Mutating an antibody against a GntR family regulator

Our target is a DNA-binding GntR family transcriptional regulator from Micromonosporaceae: MSPYSSIYERIADEMAARIASGEFAPGAKLPTRAELCAEYEVSDFVADRVFLTLKLRGLTETVPGRGVYVKKV

We start from this antibody Fv: VH: QVQLVQSGAEVKKPGASVKVSCKASGYTFTSYLMNWMRQAPGQGLEWMGWINPKDRQITYADKFQGRVTFTLDTSISTAYMELSRLRSDDTAVYYCARGTPGAYSGILAYWGQGTLVTVSS VL: DVVMTQSPLSLPVTLGQPASISCRSSQSLALLPGLIVLHWYLQKPGQSPQLLIYLNSYRASGVPDRFSGSGSGTDFTLKISRVEAEDVGVYYCMQSFQQPHTFGQGTKLEIK

The site is mostly helical. The target offers charged residues (Arg10, Asp13, Glu14, Arg18), small ones (Ala16, Ala17, Ala20, Ser21) and a loop bearing Gly22 and Glu23, along with Glu39, Tyr40, Arg57 and Leu59. Numbering is sequential along each chain. Every structure and outcome here is computed, with nothing measured in a laboratory.

1. We change heavy-chain tyrosine 104 to histidine, light-chain tyrosine 58 to aspartate and light-chain glutamine 99 to glycine. The originals touch, respectively, target Arg18, Arg10 with Asp13, and the Ser21 backbone. Predicted affinity decreases sharply. No reliable pose emerges, and no single mutation can be blamed.

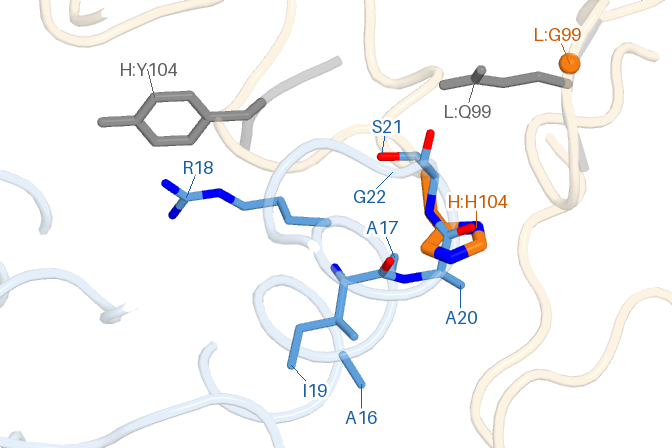
Heavy-chain tyrosine 104 to histidine and light-chain glutamine 99 to glycine are overlaid on the earlier pose near target Arg18 and Ser21 (old side chains gray, new orange, target blue). Here and below, any dashes link polar atoms that lie close in one sampled model; the text goes by what most predictions agree on, which may be fewer bonds.

2. Next come heavy-chain tyrosine 32 to lysine and light-chain leucine 32 to valine, replacing residues that rest on target Glu39 and Arg57 respectively. The modelled interface improves greatly, making this the running best. The lysine finds no lasting partner, while the valine meets both Arg57 and Leu59. That nonpolar packing may contribute, though neither mutation is tested alone.

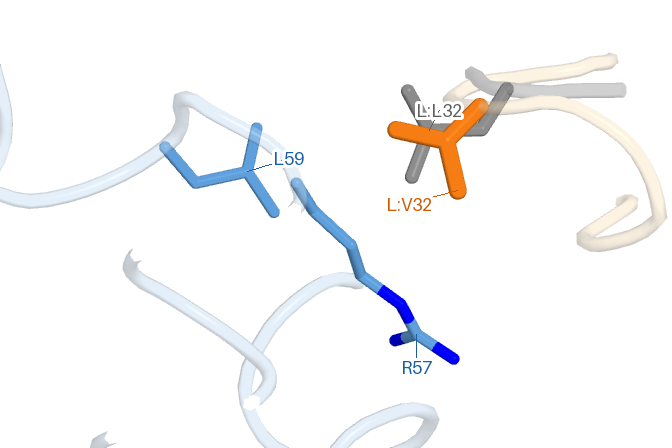
Light-chain leucine 32 to valine appears beside target Arg57 and Leu59.

3. This mutant combines light-chain leucine 35 to isoleucine and phenylalanine 97 to isoleucine. The leucine lies against target Asp13; the phenylalanine grazes Ala20 and Ser21. The calculation strongly disfavors the pair. Light-chain Ile35 adds target Arg57, and Ile97 brushes only Ala20. Contacts are mostly gained, so they explain little.

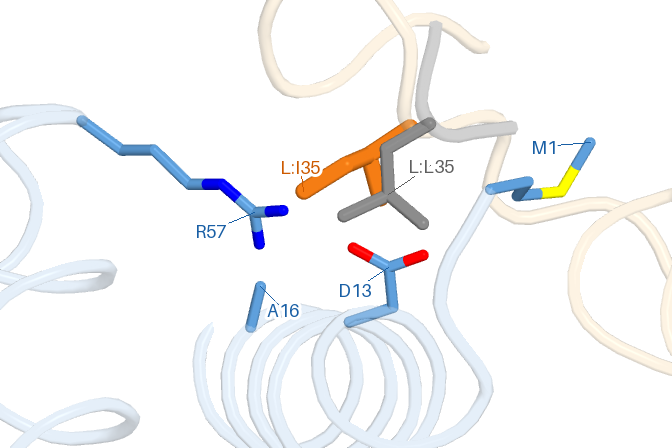
Light-chain leucine 35 to isoleucine appears with target Asp13, Ala16 and Arg57.

4. Now light-chain phenylalanine 97 goes to valine alone, removing the ring that skims target Ala20 and Ser21. This is expected to hurt. Valine skims only Ala20, and heavy-chain Gly102 loses its backbone hydrogen bond to target Tyr40. The ring may help position the binding loops.

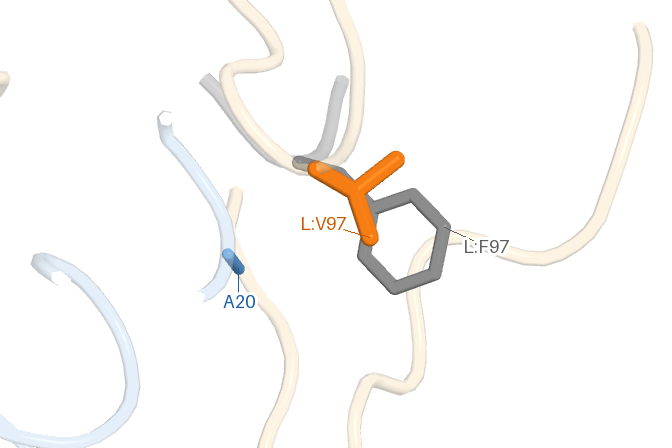
Light-chain phenylalanine 97 to valine appears near target Ala20.

5. We change light-chain tyrosine 58 to glutamine. The tyrosine lies against target Arg10 and Asp13, hydrogen-bonding to the latter. Predicted affinity decreases. Glutamine touches only target Tyr4, and the heavy-chain Gly102 bond again disappears; either loss could matter.

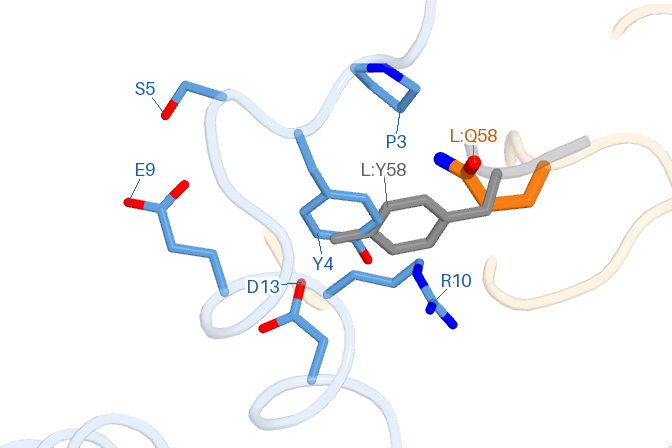
Light-chain tyrosine 58 to glutamine appears with target Tyr4, Arg10 and Asp13.

6. Heavy-chain tyrosine 104, resting on target Arg18, goes to alanine. The calculation favors this mutant, our new running best. Alanine nestles against target Glu14, Ala17 and Arg18, and heavy-chain Lys32 gains a salt bridge to target Glu39. A small side chain probably lets the loop sit closer to the helix.

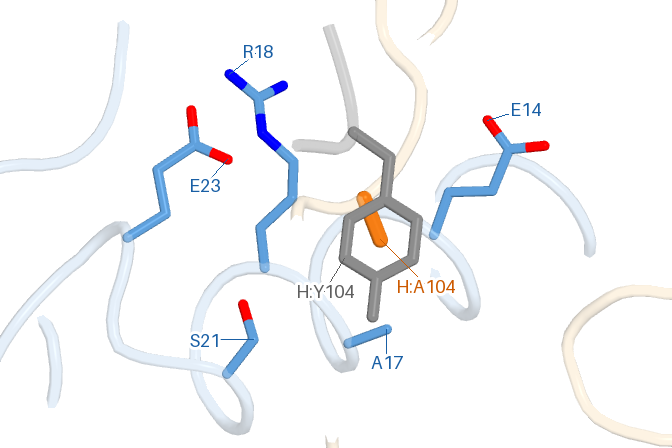
Heavy-chain tyrosine 104 to alanine appears with target Glu14, Ala17 and Arg18.

7. Heavy-chain methionine 34, which has no stable target contact, goes to isoleucine. The mutation is predicted to be harmless, but is not kept. Isoleucine also stays out of contact, which may be why.

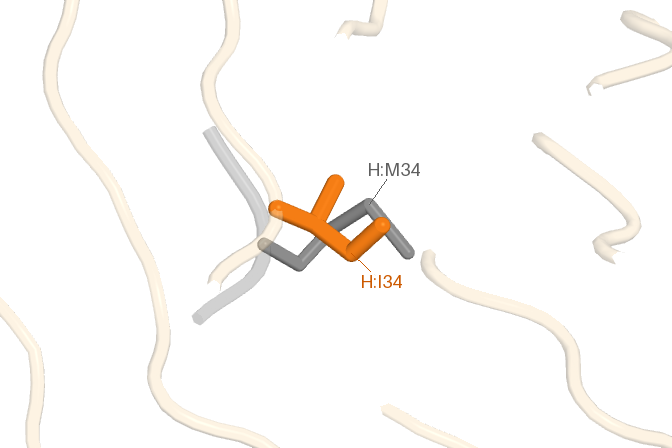
Heavy-chain methionine 34 to isoleucine appears with no target residue nearby.

8. We revisit light-chain tyrosine 58 to glutamine, the tyrosine now touching target Tyr4 as well as Arg10 and Asp13. Predicted affinity hardly moves, and the running best stands. Glutamine retains only Tyr4, but this time the heavy-chain Gly102 bond is not lost. The tyrosine's value seems to depend on the surrounding design.

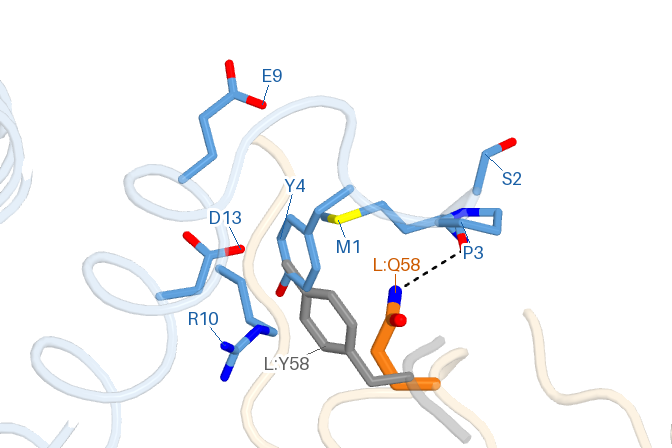
Light-chain tyrosine 58 to glutamine appears near target Tyr4, Arg10 and Asp13.

9. We change heavy-chain serine 105 to threonine, light-chain glutamine 99 to arginine and light-chain histidine 101 to arginine. The serine hydrogen-bonds to target Glu23, the other two to the Ser21 backbone. The modelled interface deteriorates severely. The antibody cannot be placed with confidence; perhaps two long, charged side chains crowd Ser21, though the threonine could also contribute.

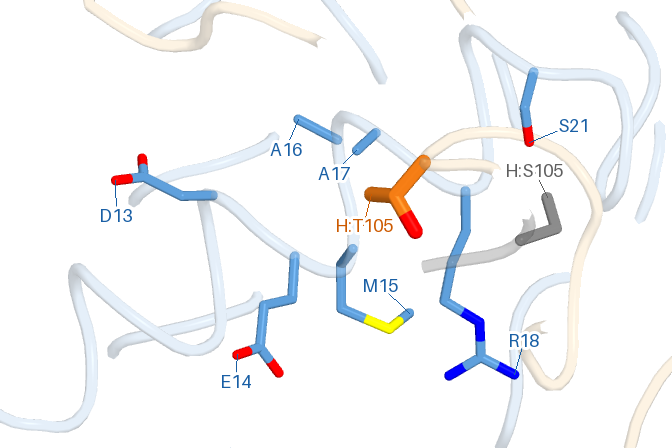
Heavy-chain serine 105 to threonine is overlaid on the earlier pose near target Ala17, Arg18 and Ser21.

10. Here we take heavy-chain arginine 56 to glycine, heavy-chain alanine 103 to glycine and light-chain valine 37 to isoleucine. The arginine has no regular target partner, the alanine grazes target Glu14, Arg18, Glu23 and Tyr40, and the valine brushes Ala17 and Ala20. Predicted affinity increases, and all three carry forward. Heavy-chain Gly103 makes a backbone hydrogen bond to target Arg18, heavy-chain Thr100 bonds to target Glu14, and light-chain Ile37 settles against target Ala17. Glycine's flexibility and isoleucine's extra carbon may both help, but their shares are unknown.

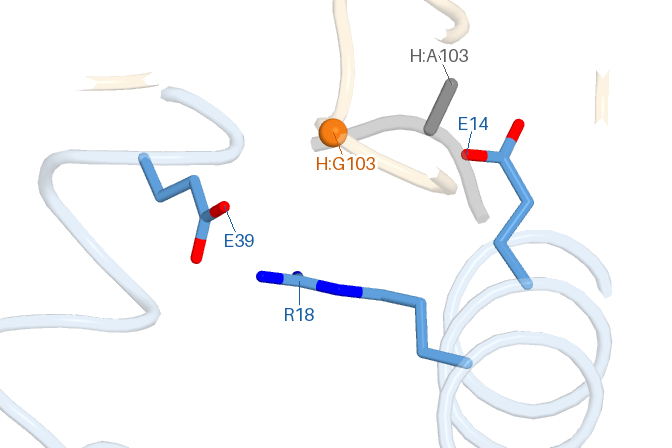
Heavy-chain alanine 103 to glycine appears with target Glu14, Arg18 and Glu39.

11. Light-chain leucine 35, lying against target Asp13, goes to proline. The calculation is indifferent, so leucine stays. Proline touches target Asp13 and Ala16, while light-chain Pro33 takes over target Arg57 and contact with Leu59 disappears. Gains and losses plausibly cancel.

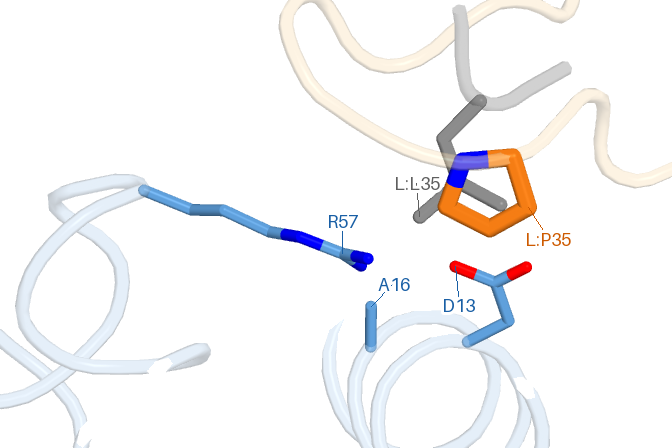
Light-chain leucine 35 to proline appears with target Asp13, Ala16 and Arg57.

12. Heavy-chain glycine 103, whose backbone bonds to target Arg18, goes to serine. Predicted affinity is about the same, and glycine remains. That bond goes, and target Glu14 switches its hydrogen bond from heavy-chain Thr100 to light-chain Tyr54. The Arg18 bond therefore seems dispensable.

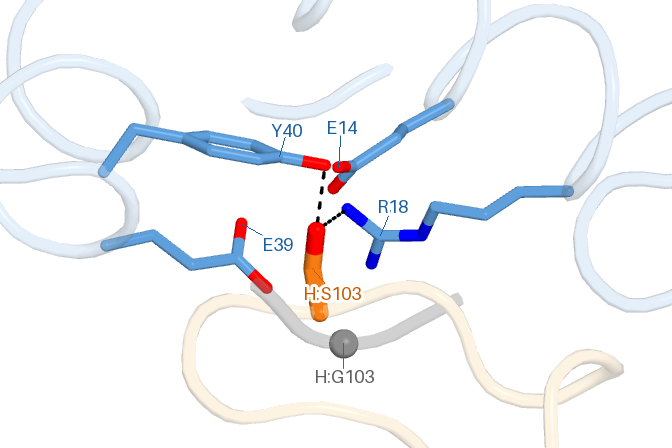
Heavy-chain glycine 103 to serine appears with target Glu14, Arg18 and Tyr40.

13. We combine heavy-chain alanine 104 to aspartate with light-chain valine 32 to leucine and isoleucine 36 to asparagine. The alanine touches target Arg18, the valine Arg57 and Leu59, and the isoleucine no target residue consistently. The set is predicted to be harmful. Aspartate lands near target Glu23, suggesting repulsion between like charges, while leucine misses Leu59. Either could contribute.

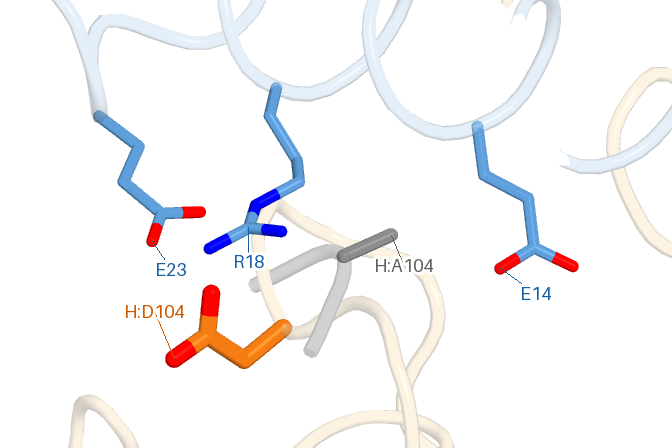
Heavy-chain alanine 104 to aspartate appears with target Glu14, Arg18 and Glu23.

14. Light-chain serine 96, bonded backbone to backbone with target Ser21, goes to asparagine. The modelled interface deteriorates. Asparagine leans on Ser21 without that bond, and light-chain His101 loses its packing there. The larger side chain probably fits poorly.

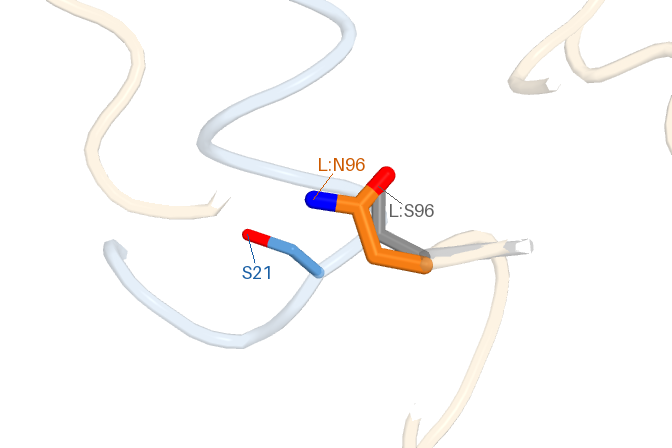
Light-chain serine 96 to asparagine appears beside target Ser21.

15. This mutant takes heavy-chain tryptophan 50 to histidine, heavy-chain alanine 104 to tryptophan and light-chain histidine 101 to tyrosine. The originals contact target Ser21 through Glu23, Arg18, and Ser21, respectively. Predicted affinity decreases steeply. The tyrosine preserves the Ser21 contacts, but heavy-chain His50 disengages. Heavy-chain Trp104 reaches target Ala17, Arg18 and Tyr40 while its loop sheds hydrogen bonds. Lost packing and a crowded loop are both plausible causes.

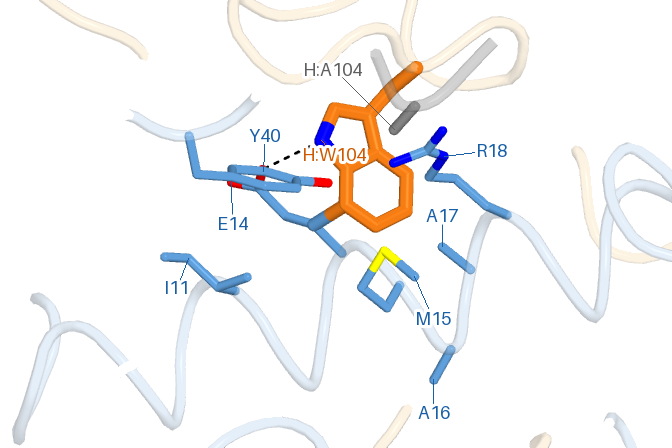
Heavy-chain alanine 104 to tryptophan appears with target Ala17, Arg18 and Tyr40.

16. We pair heavy-chain isoleucine 107 to leucine with light-chain tyrosine 58 to arginine. The isoleucine grazes target Ala17; the tyrosine engages Arg10 and Asp13. The pair is expected neither to help nor to hurt, and is left behind. Leucine makes no lasting contact, while arginine forms a salt bridge with target Asp13, perhaps offset by hydrogen bonds lost from heavy-chain Thr100, Gly102 and Gly103.

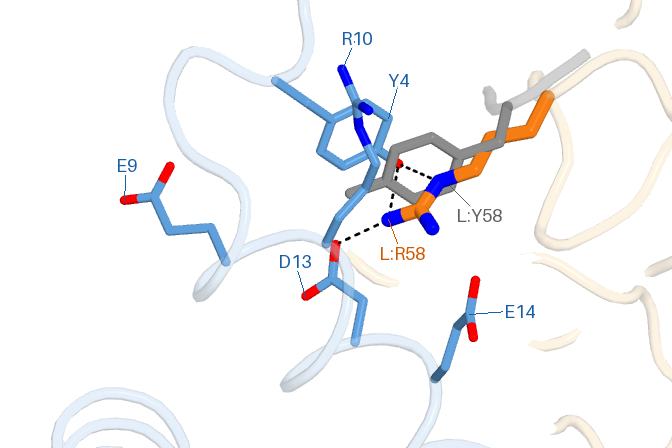
Light-chain tyrosine 58 to arginine appears with target Arg10 and Asp13.

The overall best is mutant 10, with a confidently modelled interface and predicted affinity far above the start: VH: QVQLVQSGAEVKKPGASVKVSCKASGYTFTSKLMNWMRQAPGQGLEWMGWINPKDGQITYADKFQGRVTFTLDTSISTAYMELSRLRSDDTAVYYCARGTPGGASGILAYWGQGTLVTVSS VL: DVVMTQSPLSLPVTLGQPASISCRSSQSLALVPGLIILHWYLQKPGQSPQLLIYLNSYRASGVPDRFSGSGSGTDFTLKISRVEAEDVGVYYCMQSFQQPHTFGQGTKLEIK

It carries heavy-chain Lys32, Gly56, Gly103 and Ala104, with light-chain Val32 and Ile37.

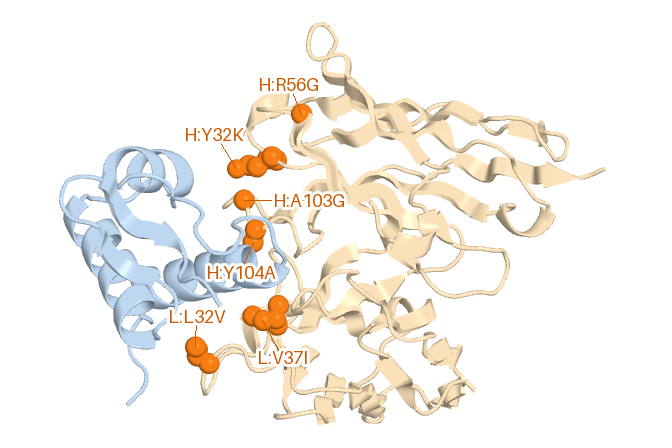
The final complex shows the target in pale blue and the antibody in pale orange, with mutated side chains as orange spheres.

So what does this target want? The predictions favor small residues in the heavy-chain loop facing target Arg18, most clearly Ala104, with its neighbors hydrogen-bonding to target Glu14, Arg18, Glu23 and Tyr40. The favored design also lays aliphatic light-chain Leu31, Val32 and Ile37 over the target's alanines and Leu59. Around target Ser21, it keeps the broad ring of heavy-chain Trp50 and hydrogen bonds from light-chain Ser96, Gln99 and His101. Tyrosine is a sound choice at light-chain 58, facing target Asp13, though some backgrounds tolerate alternatives.

The predictions argue against enlarging light-chain Ser96 to asparagine or trading light-chain Phe97 for a smaller branched residue. Less directly, since the evidence comes from combined mutations, they also discourage bulk or negative charge at heavy-chain 104 and arginines beside target Ser21.